# Redesigning a minibinder for an ArnR1-like protein

The starting design is a helical minibinder of 94 residues, modelled against the C-terminal helices of an ArnR1-like winged helix-turn-helix domain-containing protein from Sulfolobaceae.

Target sequence: MTNYNLDPKSTELEVLEYLSVKGRDRAANISRATGLNNKTVWQSLQRLTETGMVVKDEFDVYSITESGKEAVAQLKSDKKMKMRYLAAKIARHVDEIDEDEIDTLEKLEKEIRKDT

Starting design: QKKDDSDDASEVLKEIQKLLDKLANTDNPKEMAQLLIDIVRLMKKNPHFLKDSEDAEEIFELLLALLAFIISRRRRRRRRRRRRRLARARRRRQ

Structure prediction before any mutation:
């Protein structure tokens, strides 16, 4: 059995996590739902298929496999990997956060570092 | 007395984990920011949280790294816009 090794900052993890919730979907819908561009989603799906975490049917619909479900579950149980997953997710949306909220987060970060 | 402190820290850890789960399941930038703020404020209100477990210390360190990333990314975006203005000004001086 090959050890599962998924990069937490990769788009492969995002695509796999989406499919773990949705079950199955087409690449265009995955791109629309995740905000990842079509080319990135296609490349991620090819790699996930090559590693056996996703399968494609004759209608070009991608489904998560049991191996893929186990990989996502192991990632969610590993706190380091969970936090890396959150970092990747937030990086996609960080430019959409309001400046007032960024100012609040910056103030809080400075306050915590003083207390530490 | 330590038992009571340990119970309080366990309750704080559970609440932070619930907020992290909500954060993992949202794509709304306003909700993301508010959840991050809520988590940090909860940690500030409970200073003993960090001393009770390796899990709590690890989550705290990773959360600080995440905050630093967010702040650095927004500062980098501003610097990139400034560089583009300066580059355009240089081309117009020909």
């Amino acid at each position: 059995m090959t050890n599962y090794n998924l990069d937490p900052k990769s788009t492969e993890l995002e695509v796999l996590e989406y499919l773990s919730v949705k079950g199955r979907d087409r690449a265009a819908n995955i791109s629309r739902a995740t905000g990842l561009n079509n080319k990135t989603v296609w490349q991620s799906l090819q790699r996930l298929t090559e590693t056996g975490m996703v399968v494609k049917d004759e209608f070009d619909v991608y489904s998560i496999t049991e191996s893929g479900k186990e990989a996502v579950a192991q990632l969610k149980s590993d706190k380091k990997m969970k936090m890396r997953y959150l970092a990747a997710k937030i990086a996609r949306h960080v430019d959409e956060i309001d400046e007032d909220e960024i100012d609040t987060l910056e103030k809080l970060e400075k306050e915590i570092r003083k207390d530490t | 007395q330590k038992k009571d402190d340990s119970d309080d820290a366990s309750e704080v850890l559970k609440e932070i984990q619930k907020l992290l789960d909500k954060l993992a399941n949202t794509d709304n930038p306003k909700e993301m920011a508010q959840l991050l703020i809520d988590i940090v404020r909860l940690m500030k209100k409970n200073p003993h949280f960090l001393k009770d477990s390796e899990d709590a210390e690890e989550i705290f360190e990773l959360l600080l790294a995440l905050l630093a990333f967010i702040i650095s990314r927004r500062r980098r975006r501003r610097r990139r816009r400034r560089r583009r203005r300066l580059a355009r000004a240089r081309r117009r001086r020909q």

Binder helices 1, 2 and 4 cover a hydrophobic strip that includes the target's M83, L86, I90, V94, L105, L108 and I112. Salt bridges line the edges, several joining helix 4 arginines to acidic target residues.

All structures and binding changes here are computed, not measured. Each step makes replacements in the incumbent, the best design so far.

## Step 1: L23->V/L36->Y/V40->Y

With L23->V/L36->Y/V40->Y, predicted binding deteriorates sharply, and the starting design stays. L23 in helix 1 rests on the target's L86 and I90, while in helix 2, L36 meets target I90 and V40 meets target L108 and I112. The variant has no reliable pose. Two bulky tyrosines may overfill this surface, but their effect cannot be separated from the valine's.

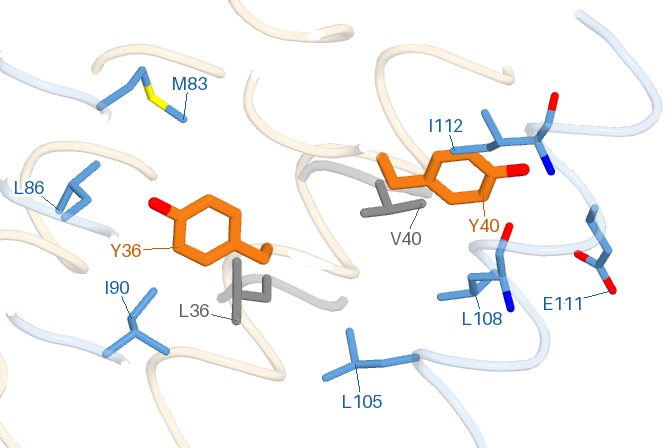
V40->Y and L36->Y, laid onto the earlier pose near target I90, L108 and I112, with old side chains gray, new ones orange and target residues blue. Dashes in these pictures mark polar contacts in a single prediction; the text counts only contacts that most of the models share.

## Step 2: L23->M/D27->N/F60->G

For L23->M/D27->N/F60->G, computed binding stays put, as does the incumbent. M23 keeps target I90, leaves L86 and makes a backbone hydrogen bond to target K89. In the loop after helix 1, N27 trades a salt bridge with that lysine for contact with target V21. In helix 4, glycine gives up F60's packing on target I112. New packing elsewhere may offset these losses.

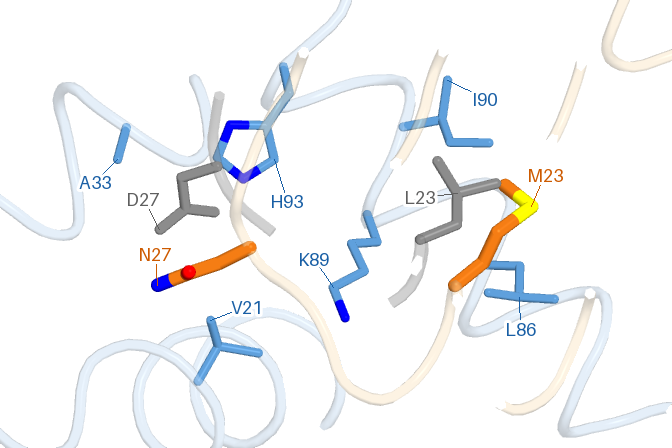
L23->M and D27->N near target V21, L86, K89 and I90.

## Step 3: L23->M

Predicted affinity for the L23->M variant goes down, and it is dropped. Methionine again loses target L86 while keeping I90 and bonding to K89 through the backbone. Branched leucine probably fills this spot better than a flexible, linear chain. The contacts do not explain why the previous combination tolerates it.

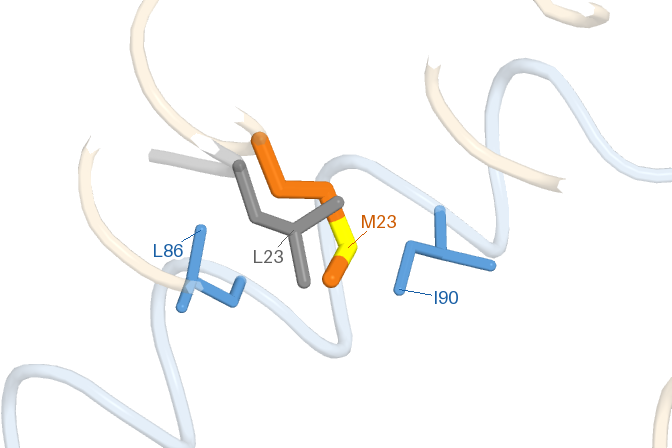
L23->M beside target L86 and I90.

## Step 4: M32->I

After M32->I, modelled binding persists essentially unchanged, so methionine stays. Both side chains pack from helix 2 against the target's K89 and H93, suggesting that either hydrophobic shape can cover this patch.

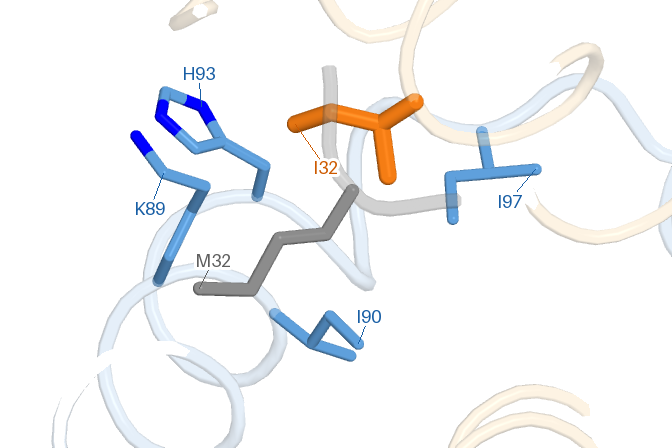
M32->I near target K89, I90, H93 and I97.

## Step 5: D27->N/L36->Y/L62->V

With D27->N/L36->Y/L62->V, expected binding falls steeply, and the incumbent holds. The replacements remove the charge that pairs with target K89 and alter the leucines on target I90 and, from helix 4, target M83. No dependable pose emerges. L36->Y, shared with step 1, is a suspect, though it is never tested alone.

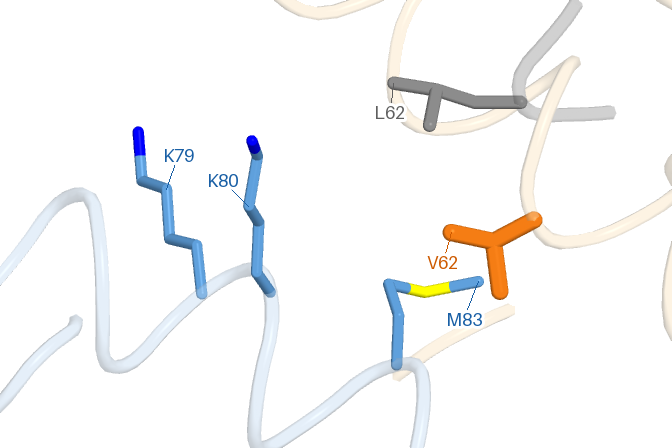
L62->V near target K79, K80 and M83.

## Step 6: L66->Y

Predicted affinity for the L66->Y variant plunges, and it is discarded. L66 in helix 4 nestles against the target's A87 and I90; with tyrosine, the binder cannot be placed with confidence. A large ring with a polar hydroxyl probably does not fit this hydrophobic space.

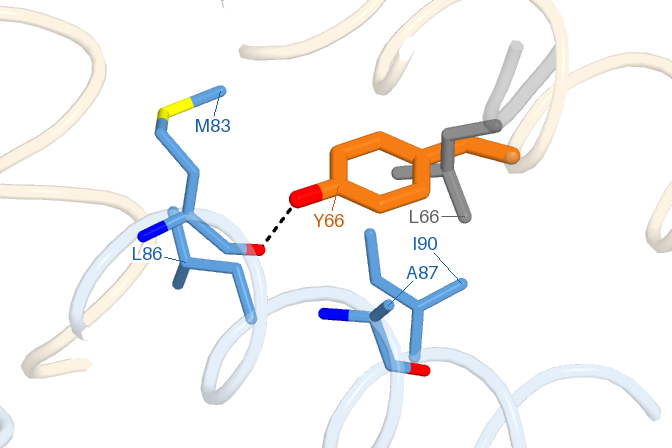
L66->Y among target M83, L86, A87 and I90.

## Step 7: R74->Y

With R74->Y, computed binding improves, making this the new incumbent. The helix 4 arginine packs on target V94 and I102, hydrogen-bonds to the backbone of target V94 and I97, and forms a salt bridge with target E99. Tyrosine gives up the polar bonds and lies against V94, E99 and I102. A rigid ring may cover this turn between target helices better than a flexible, charged chain.

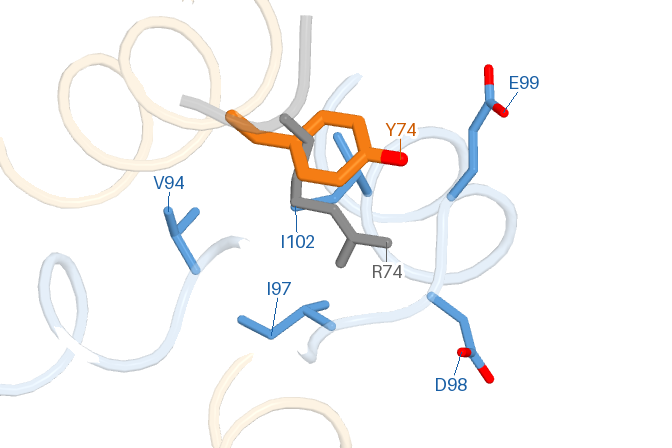
R74->Y near target V94, E99 and I102, with the old binder laid onto the new pose.

## Step 8: I70->V/R78->E/A89->R

For I70->V/R78->E/A89->R, all in helix 4, predicted binding holds level, and none is adopted. V70 still reaches target I90, and binder position 89 has no stable contact either way. E78 turns a salt bridge with target E99 into a close pairing of like charges. The binder's R75 picks up E99, which may compensate.

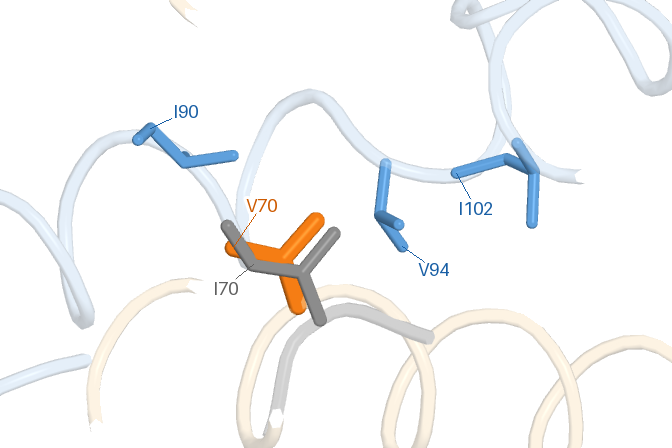
I70->V near target I90, V94 and I102.

## Step 9: A24->M/L63->A/I70->V

Predicted affinity for the A24->M/L63->A/I70->V variant drops heavily, leaving the incumbent in place. In helix 1, A24 touches target Y85 and makes backbone hydrogen bonds to Y85 and K89. Methionine loses the Y85 bond but spreads onto target K76, K82 and L86. In helix 4, A63 only grazes target M83, which leucine covers, while V70 keeps target I90. Crowding at 24 or a gap at 63 could outweigh the added contacts.

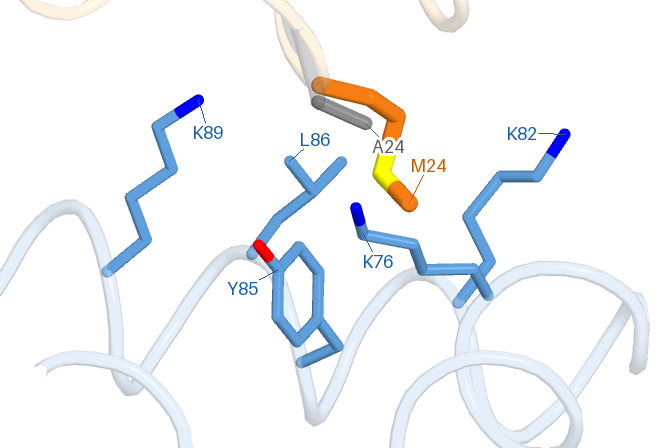
A24->M near target K76, K82, Y85, L86 and K89.

## Step 10: A24->L/L62->W/Y74->L

With A24->L/L62->W/Y74->L, modelled binding deteriorates greatly, and the variant is set aside. L24 adds target K82 and L86 but loses the backbone bond to Y85. W62 keeps target K79 and M83 while leaving Y4 and K80, and L74 keeps target V94 and I102 without E99. Enlarging position 24 again accompanies a large decline, though any of these replacements could contribute.

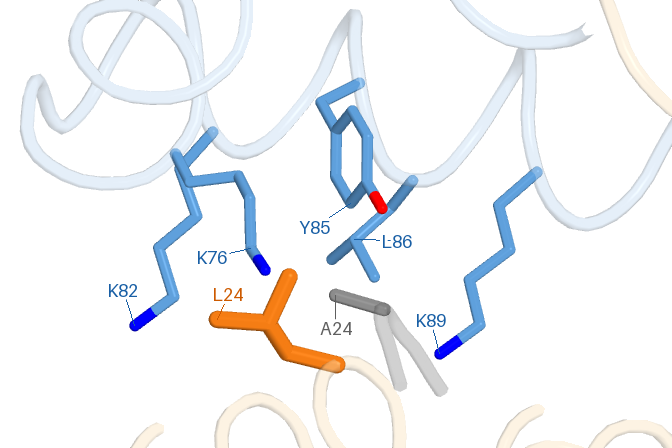
A24->L near target K76, K82, Y85, L86 and K89.

## Step 11: A89->R

For A89->R alone, expected binding stays put, and alanine remains. Far along binder helix 4, neither residue makes lasting contact with the target, so the added charge apparently has nothing to act on.

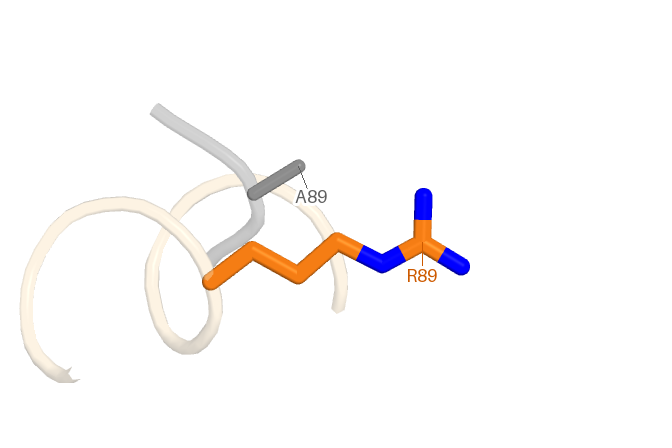
A89->R, with no target residue close enough to draw.

## Step 12: I70->V

Predicted affinity for the I70->V variant stays about the same, so isoleucine is retained. Valine is one carbon smaller but similarly branched, and it still packs on target I90. That tolerance points toward the other replacements as the source of the decline in step 9.

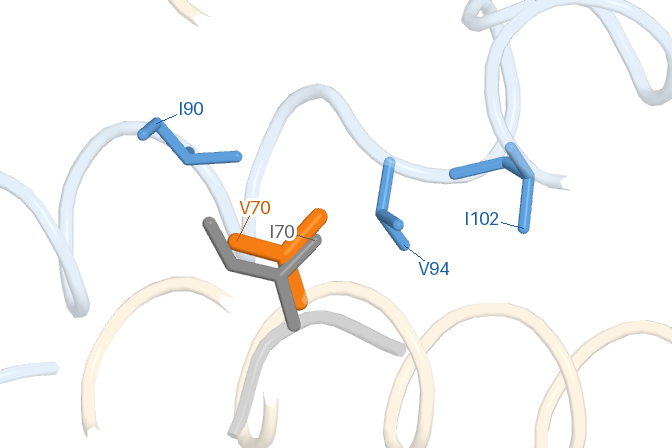
I70->V beside target I90, V94 and I102.

## Step 13: L63->Q/Y74->S/R81->M

After L63->Q/Y74->S/R81->M, all in helix 4, computed binding deteriorates markedly, and the incumbent stands. Q63 still touches target M83, now with a polar side chain. S74 keeps only target I102, uncovering V94 and E99, and M81 gives up a salt bridge with target D95. Losing the ring is a plausible cost, but it is not isolated.

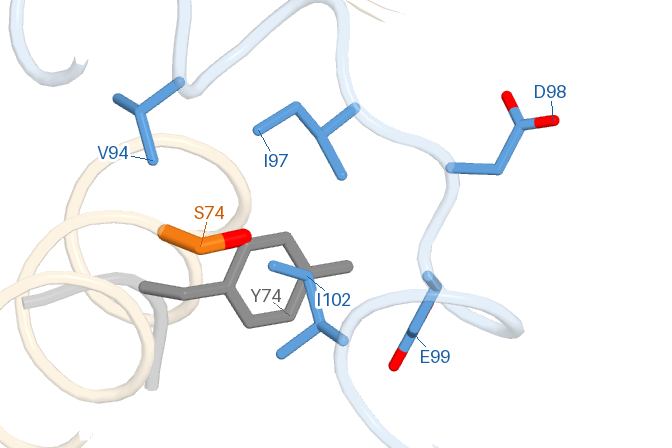
Y74->S near target V94, E99 and I102.

## Step 14: V40->A/A68->L/R77->Y

With V40->A/A68->L/R77->Y, predicted binding goes up, and all three join Y74 in a new incumbent. A40 keeps target L108 despite its smaller size. In helix 4, L68 packs against target E109, which alanine only brushes, and Y77 stays on target D95 without arginine's salt bridge. Even acidic residues offer carbon atoms to pack against, which may help here, but no single replacement can take the credit.

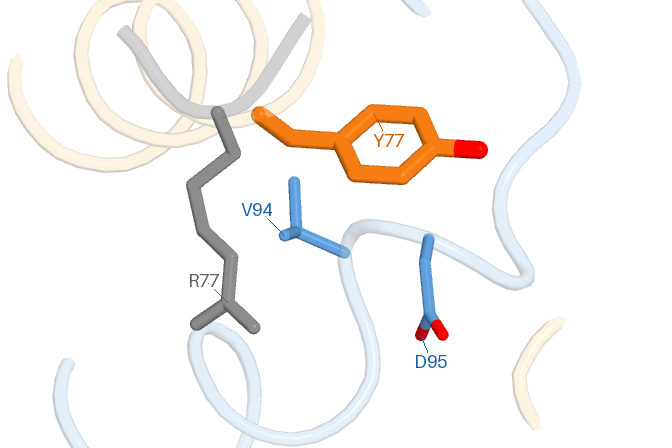
R77->Y near target V94 and D95, with the old binder laid onto the new pose.

## Step 15: L13->E/Q34->N/K51->N

Predicted affinity for the L13->E/Q34->N/K51->N variant barely moves, and it is not kept. Position 13 in helix 1 stays clear of the target, and N34 in helix 2 just skims target E101. In helix 3, N51 loses lysine's contact with target T116, which the binder's L50 takes over. These positions appear peripheral.

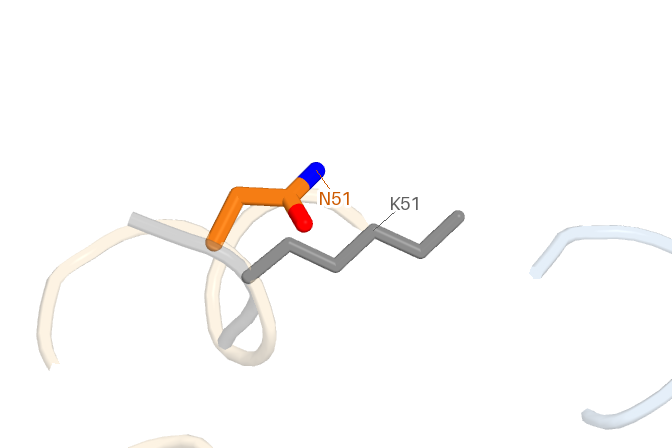
K51->N, with the old binder laid onto the new pose and no target residue close enough to draw.

## Step 16: S6->D/L62->F/R73->A

With S6->D/L62->F/R73->A, modelled binding deteriorates, so the incumbent stays. Position 6 in helix 1 has no steady target contact before or after. F62 keeps target M83 but shifts from K80 to L86, while binder L63 loses M83. In helix 4, A73 gives up arginine's packing on target A91 and scarcely reaches V94. Disturbed packing at either site could explain the loss.

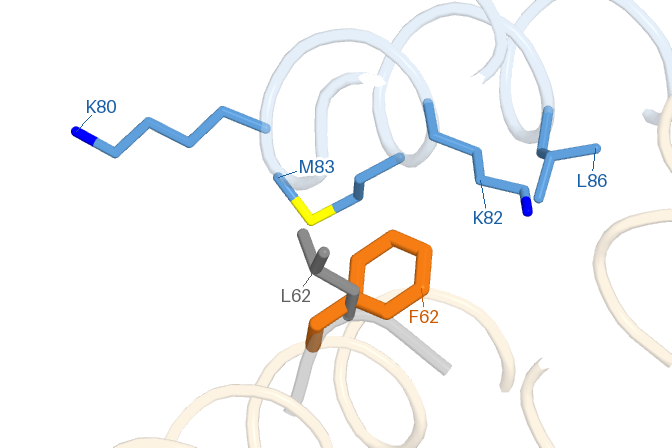
L62->F near target K80, K82, M83 and L86.

## The best design and what this target wants

The best design comes from step 14 and carries V40->A/A68->L/R74->Y/R77->Y. It has a confidently modelled interface and far better predicted binding than the start.

Final design: QKKDDSDDASEVLKEIQKLLDKLANTDNPKEMAQLLIDIARLMKKNPHFLKDSEDAEEIFELLLALLLFIISRYRRYRRRRRRRRLARARRRRQ

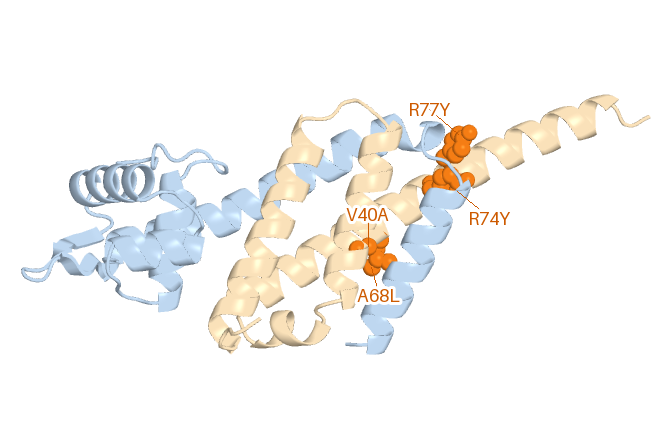
The whole final complex, with the target pale blue, the binder pale orange and side chains that differ from the start as orange spheres.

The predictions favor aliphatic side chains along the target's M83, L86, A87 and I90. Keep leucine at binder positions 23 and 66, where methionine and tyrosine, respectively, lower computed binding on their own. With less certainty, keep leucine at 36, 62 and 63 and a small residue at 24. Aromatics at 36, 40 or 62 appear only in combinations that fare worse.

Near the target's acidic turn, the clearest preference is tyrosine at binder position 74, against target E99 and I102. A40, L68 and Y77 are favored as a group, facing target L108, E109 and D95. Position 32 accepts methionine or isoleucine, position 70 accepts isoleucine or valine, and peripheral positions such as 13, 34, 51 and 89 seem permissive.

Complementary charges remain around the rim, including binder D21 with target K82 and binder R75 with target E106, though neither pair is tested directly. Overall, the predictions favor close-fitting packing, a ring at the turn, and no added bulk in the middle of the hydrophobic strip.